A binder at this site has to cover a largely helical surface on which a few aliphatic side chains lie among polar and charged ones. Burying the former means also accommodating the latter, which give up water at a cost. The target is a Fis family transcriptional regulator from Pseudoalteromonas, possibly a single domain of it, and the binder is a 120-residue nanobody. All structures and binding effects described here come from computation, not experiment.

Target sequence: MTKTEKRLDKVIRVALTQACELAKEHVHEFSWLTHTADLKKLPQSLKVSCYCKELPITAEQTQLISSLIIKELSAKDLTINVKAISFLKE

Starting nanobody: EVQLVESGGGVVQPGGSLRLSCAASGFTFSKLWMYWYRQAAGIERELIASISTSGPTLYVDSVKGRFTISRDNSENTMYLQMNSLRAEDTGLYYCAALYIDDDGDGKLYWGQGTLVTVSS

Computed backbone of the complex, before any changes:
């Protein structure tokens, strides 16, 4: 990885770790998240998978979790398409 | 230009009530996902309530039954009715709005905050 790619990788991990902690605090059904990214094709390559204890969760719960992810990424000048955020049973 | 402006904060006794307003401009208001956050001194902003574009609501446990979020799309305004206020409700209350553009990219916008003080 280039120096720039290593920095982006760390920035993504830091942002999503914080989003994960906030989601755990506010949505009981949420457990953890993972991501995939091709660092050469950001921002469109970024995908986030949210693992939940039970599915389905409500539309309001998905909106809340998604807003936390968007908030933390935006604080690092990163965007994510809401369709790249998926909800799965753990 | 997008703006969110909170109002209605003030000083109130425990057990009292306040109604906060958030006026939005520069958006199609009916397409906004809207939220109330609060920030106590020395703590990060915490989400307390959300309202979807179609009206369904979500509350965190600490405010459930005491606070009511609502929206009036004809006034481009979201509200927070706060009842049975406690000292721990003291803080800055922020309006937030999630806008999803036509490409599906989301951004969260913030107001300036309005101060609520519950003094005993």
């Amino acid at each position: 990885m280039t120096k720039t790619e290593k920095r982006l990788d760390k920035v993504i991990r830091v942002a999503l770790t914080q989003a994960c902690e906030l989601a755990k605090e506010h949505v009981h059904e949420f457990s953890w998240l993972t991501h995939t990214a091709d660092l050469k094709k950001l921002p469109q390559s970024l995908k986030v998978s949210c693992y939940c204890k039970e599915l389905p969760i409500t539309a309001e719960q998905t909106q809340l979790i998604s807003s936390l992810i968007i908030k933390e990424l935006s604080a690092k000048d990163l965007t994510i398409n809401v369709k790249a955020i998926s909800f799965l049973k753990e | 230009e997008v703006q969110l402006v909170e109002s209605g904060g003030g000083v109130v006794q425990p057990g009292g009530s306040l109604r906060l307003s958030c006026a939005a401009s520069g958006f199609t208001f009916s397409k906004l996902w809207m939220y109330w956050y609060r920030q106590a001194a020395g703590i990060e902003r915490e989400l307390i309530a959300s309202i979807s574009t179609s009206g369904p609501t979500l509350y965190v446990d600490s405010v459930k039954g005491r606070f009511t979020i609502s929206r009036d799309n004809s006034e481009n305004t979201m509200y927070l009715q706060m009842n049975s206020l406690r000292a721990e409700d003291t803080g800055l209350y922020y309006c937030a709005a999630l806008y999803i553009d036509d490409d599906g990219d989301g951004k969260l916008y913030w107001g300036q905050g309005t101060l609520v003080t519950v003094s005993s």

Residues are numbered sequentially along each chain, not by an antibody scheme. Each design adds one mutation to the running best, which is initially the starting nanobody.

The first design puts phenylalanine in place of Ile100, a CDR3 residue that rests against the target's Val82. Binding-wise, the variant is predicted to be severely impaired, and Ile100 stays. No reliable bound structure emerges, so there are no contacts to explain the loss, though the ring may be too large for the space.

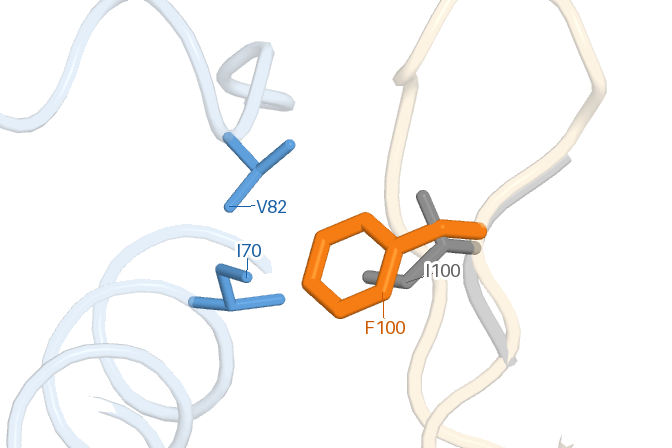
Phenylalanine (orange) in place of Ile100 (gray), with the target's Ile70 and Val82 in blue. Only one of the repeated predictions is pictured each time, with dashes for its possible hydrogen bonds; the discussion ignores those that don't recur across predictions.

Also in CDR3, tryptophan goes in place of Asp105, which only grazes the target's Ile80 and Asn81. The computed effect on binding is favorable, and Trp105 joins the running best. The new residue lies against target residues Pro43, Gln44, Thr79, Ile80 and Asn81. Its broad indole probably buries a patch that the short, charged aspartate leaves mostly uncovered.

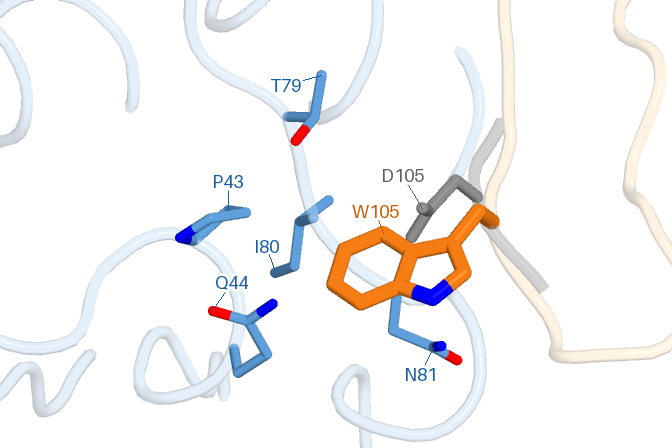
Tryptophan in place of Asp105, with target Pro43, Gln44, Thr79, Ile80 and Asn81.

In CDR2, the next design has asparagine in place of Ser52, which makes marginal contact with the target's Glu60 and Gln63. Relative to the running best, predicted binding is essentially unchanged, so serine is kept. Asparagine brushes the same residues just as lightly and appears to add nothing.

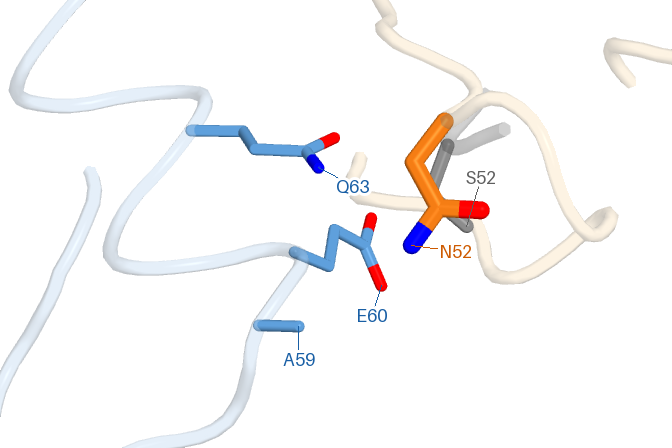
Asparagine in place of Ser52, with target Ala59, Glu60 and Gln63.

Lysine in place of Tyr35 changes a CDR1 residue that sits against the target's Ser67. The variant is expected to lose affinity and is set aside. Lysine hardly reaches Ser67, which suggests that a flexible, charged chain fills this space less well than a flat ring.

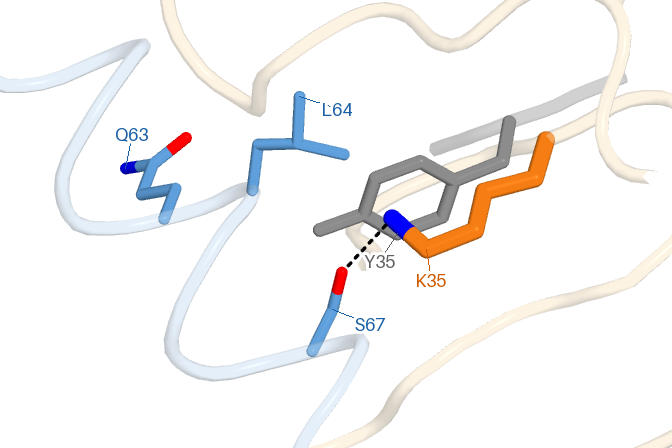
Lysine in place of Tyr35, with target Gln63, Leu64 and Ser67.

Glycine goes in place of Pro56, a CDR2 residue that leans on the target's Glu60. What happens to modelled binding is that it rises sharply, and Gly56 is carried forward. Glycine itself scarcely meets Glu60, but packing appears elsewhere: the binder's Trp33, Tyr35 and Leu58 gain contact with the target's Ser66, Leu64 and Glu60, respectively. Removing the proline's bulk or backbone constraint plausibly lets the surrounding surface settle closer.

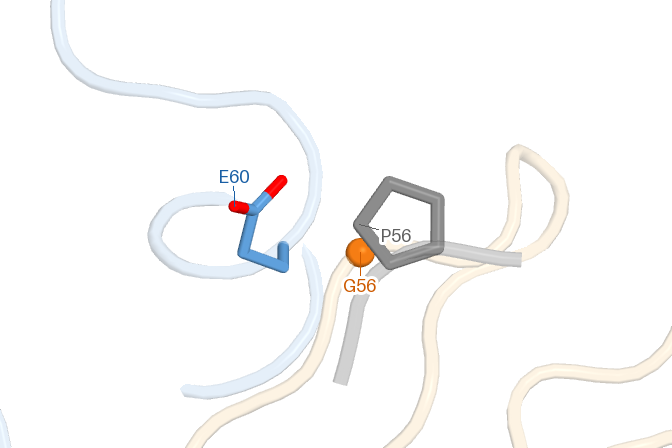
Glycine in place of Pro56, with target Glu60.

The following design has tyrosine in place of Ser52, which in the running best now packs against the target's Glu60. This variant is predicted to show much weaker binding and is dropped. Tyrosine reaches target Glu60, Gln63 and Leu64, and the binder's Ser54 gains a hydrogen bond to Glu60. However, the binder's Tyr35 loses target Leu64, and its Leu58 loses target Gln61. The large ring seems to make its contacts at its neighbors' expense.

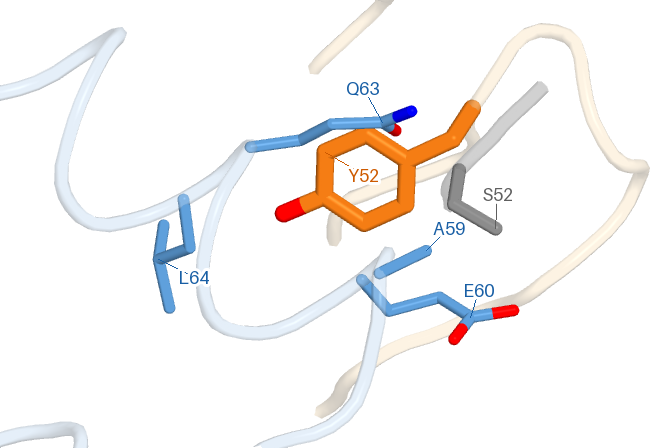
Tyrosine in place of Ser52, with target Ala59, Glu60, Gln63 and Leu64.

In CDR3, tryptophan goes in place of Leu108, which lies against the target's Lys71. In terms of predicted binding, the variant is improved, and it becomes the running best. Trp108 keeps the Lys71 contact and adds target Ser67, one helical turn away. Spanning both with one side chain is the likely benefit.

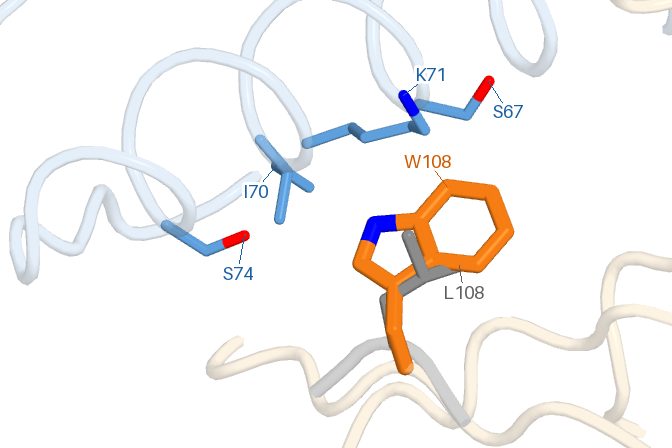
Tryptophan in place of Leu108, with target Ser67, Ile70, Lys71 and Ser74.

Proline in place of Trp105 changes the CDR3 residue that covers the target's Pro43, Gln44, Thr79, Ile80 and Asn81. The effect on computed binding is strongly detrimental, and Trp105 remains. Proline retains only Thr79, and the backbone hydrogen bond between binder Gly104 and target Val82 disappears. Lost packing and a distorted loop probably both contribute.

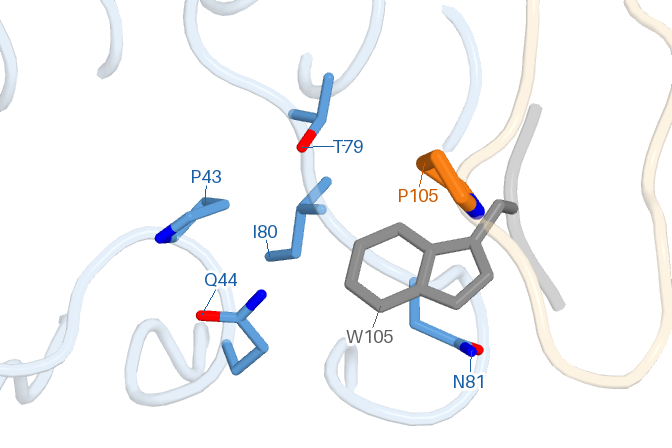
Proline in place of Trp105, with target Pro43, Gln44, Thr79, Ile80 and Asn81.

Next comes leucine in place of Tyr35. By now this CDR1 tyrosine packs against the target's Leu64 and Ser67 and hydrogen-bonds to Ser67 and the backbone of Gln63. Against the running best, predicted binding deteriorates, so tyrosine is retained. Leucine only skims Leu64 and Ser67, although binder Val60 picks up target His26. Together with the lysine result, this suggests that the site suits a ring carrying a hydroxyl, though neither mutation separates those features.

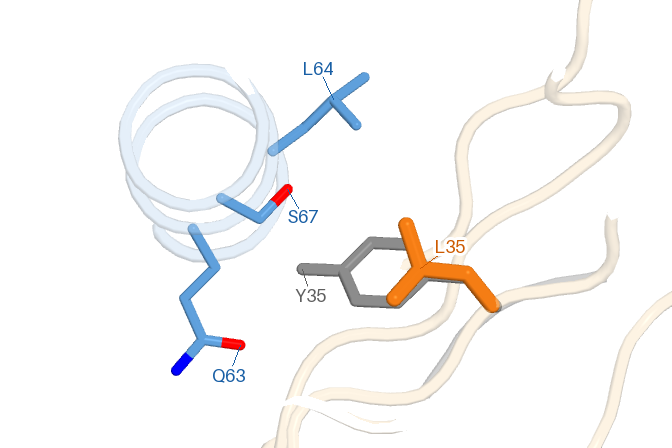
Leucine in place of Tyr35, with target Gln63, Leu64 and Ser67.

In CDR2, leucine goes in place of Gly56, which has only a glancing contact with the target's Glu60. The variant is predicted to lose a great deal of affinity, and glycine stays. Leucine presses against Glu60 and binder Val60 meets target His26, but binder Thr53 loses its hydrogen bonds to target Gln63. As with proline, a side chain here may keep the loop from seating well.

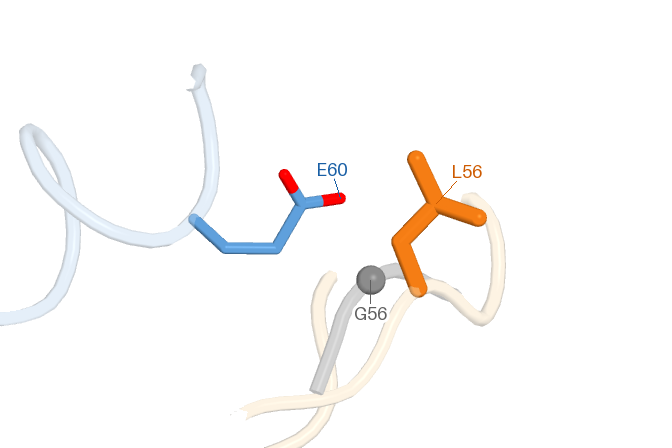
Leucine in place of Gly56, with target Glu60.

Isoleucine in place of Asp103 alters a CDR3 residue whose backbone hydrogen-bonds to the target's Asn81. Modelled binding stays about where it is, and the mutation is not adopted. The backbone still bonds to Asn81 and now also to target Lys83. An interaction made through the main chain would explain why such different side chains fare alike.

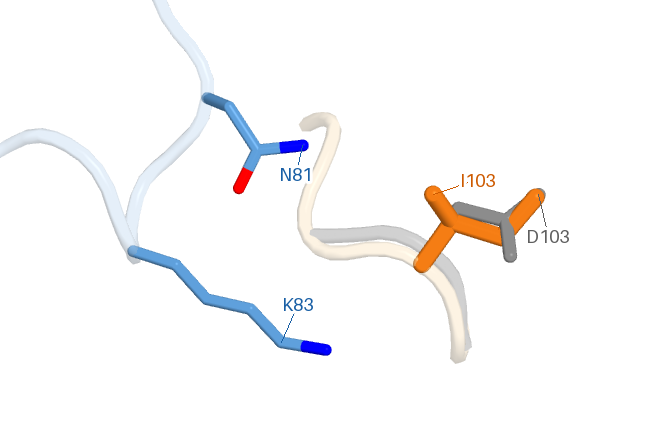
Isoleucine in place of Asp103, with target Asn81 and Lys83.

Serine goes in place of Trp108, the CDR3 residue spanning the target's Ser67 and Lys71. The variant is expected to bind far more weakly than the running best, which keeps Trp108. Serine hydrogen-bonds to target Ser74, and the nanobody shifts on the target. Its Trp33 moves from target Ser66 to Ser67, its Tyr35 leaves Gln63 and Leu64 for Lys71, and its Leu58 meets His26. The indole thus appears to help hold the whole binder in register.

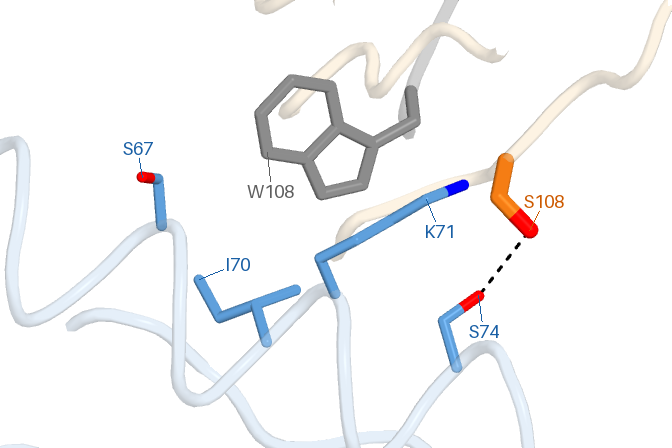
Serine in place of Trp108, with target Ser67, Ile70, Lys71 and Ser74.

Another CDR2 design puts asparagine in place of Gly56, which sits just within reach of the target's Glu60. Binding-wise, the variant is modelled as impaired, and it is not kept. Asparagine packs against Glu60 and hydrogen-bonds to it, and binder Val60 gains target His26. Meanwhile binder Ser52 loses Glu60, and binder Tyr35 loses both its bond to the target's Gln63 backbone and its contact with Leu64. Again, a side chain here seems to cost more nearby than it earns directly.

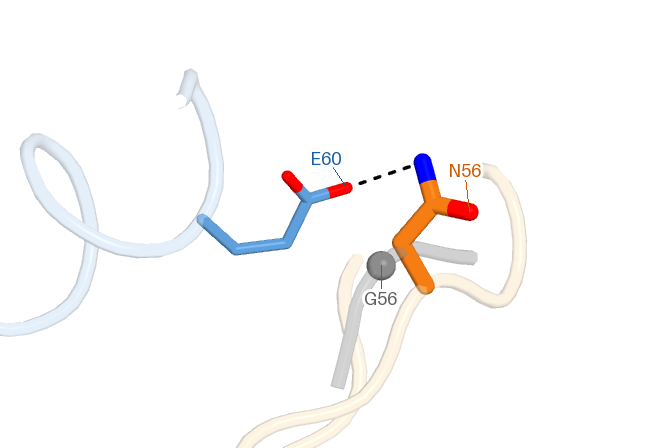
Asparagine in place of Gly56, with target Glu60.

Histidine in place of Leu58 changes a CDR2 residue in contact with the target's Glu60, Gln61 and Leu64. The predicted effect on binding is roughly neutral, and leucine remains. Histidine keeps Leu64 and exchanges the other contacts for packing and a hydrogen bond with target His26, while binder Tyr35 loses Leu64. The gains and losses presumably cancel.

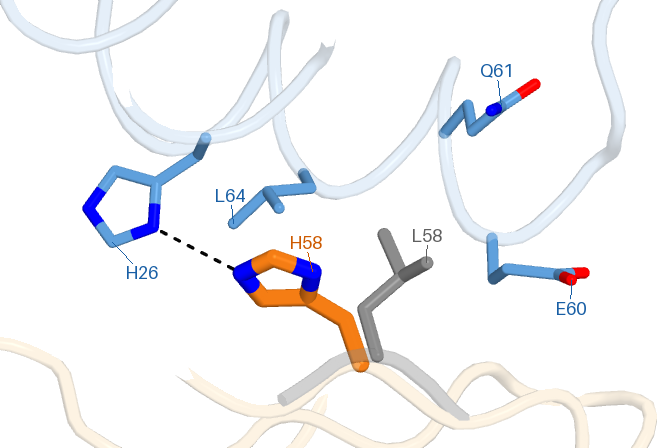
Histidine in place of Leu58, with target His26, Glu60, Gln61 and Leu64.

In CDR3, tyrosine goes in place of Leu98, which nestles against the target's Ser67 and Ile70. Relative to the running best, computed binding deteriorates greatly, and the mutation is discarded. Tyrosine keeps only Ile70. The binder's Trp33, Ile51 and Trp108 find new contacts, but its Tyr35 loses the target's Gln63 backbone and Leu64, and its Leu47 loses target His26. The longer side chain probably forces the interface to rearrange.

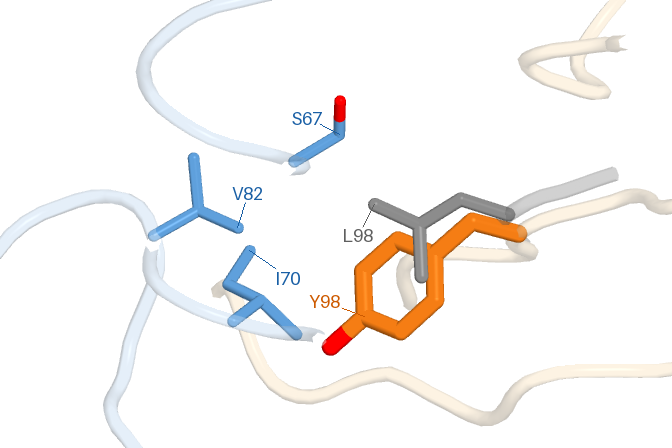
Tyrosine in place of Leu98, with target Ser67, Ile70 and Val82.

Tryptophan in place of Leu98 changes the same contact with the target's Ser67 and Ile70. This variant is predicted to lose much of its affinity, so Leu98 stays. The indole touches target Gln63, Ser66, Ser67, Ile70 and Val82, and binder Val60 gains target His26. Yet binder Trp33 trades target Ser66 for Ala59, and Tyr35 again loses its hold on Gln63 and Leu64. Both aromatics appear to crowd a space that leucine fits.

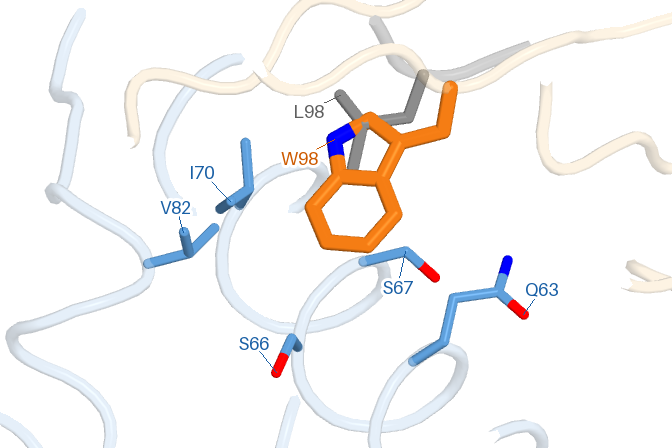
Tryptophan in place of Leu98, with target Gln63, Ser66, Ser67, Ile70 and Val82.

The best design overall has glycine in place of Pro56, tryptophan in place of Asp105 and tryptophan in place of Leu108. It is predicted to bind far better than the starting nanobody, and its interface is modelled with confidence.

Final sequence: EVQLVESGGGVVQPGGSLRLSCAASGFTFSKLWMYWYRQAAGIERELIASISTSGGTLYVDSVKGRFTISRDNSENTMYLQMNSLRAEDTGLYYCAALYIDDDGWGKWYWGQGTLVTVSS

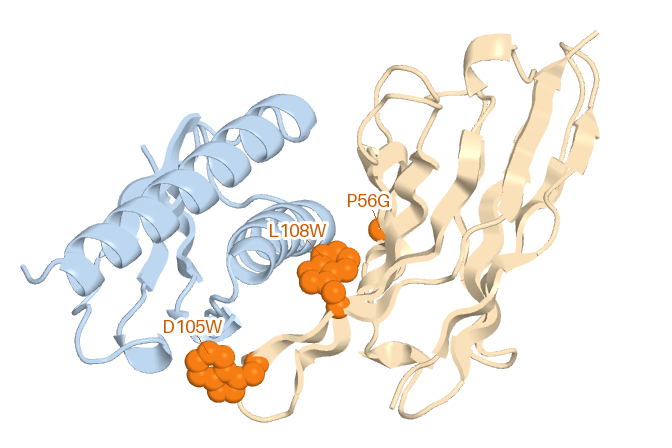
The final complex, with the target in pale blue, the binder in pale orange and the side chains that differ from the start as orange spheres.

For this target, the predictions favor large aromatics where there is surface to cover: the binder's Trp105 over the target patch around Pro43 and Ile80, and its Trp108 across target Ser67 and Lys71. They favor tyrosine at binder position 35, packing on the helix and hydrogen-bonding to target Ser67 and the Gln63 backbone. Compact aliphatic residues suit binder positions 98 and 100, facing target Ile70 and Val82. In CDR2, position 52 is best kept small, and glycine is the best residue tried at 56. Binder positions 58 and 103 each tolerate the one alternative tried. The binder's Trp33, Tyr37, Leu47, Thr53, Gly104 and Trp110 also form part of the modelled interface, but their preferences are untested.

The predictions argue against aromatic bulk at binder positions 52, 98 and 100, against proline, leucine or asparagine at 56, and against giving up the rings at 35, 105 and 108. Extra contacts at one residue can come with weaker predicted binding when its neighbors lose theirs, so each mutation is best judged across the whole interface.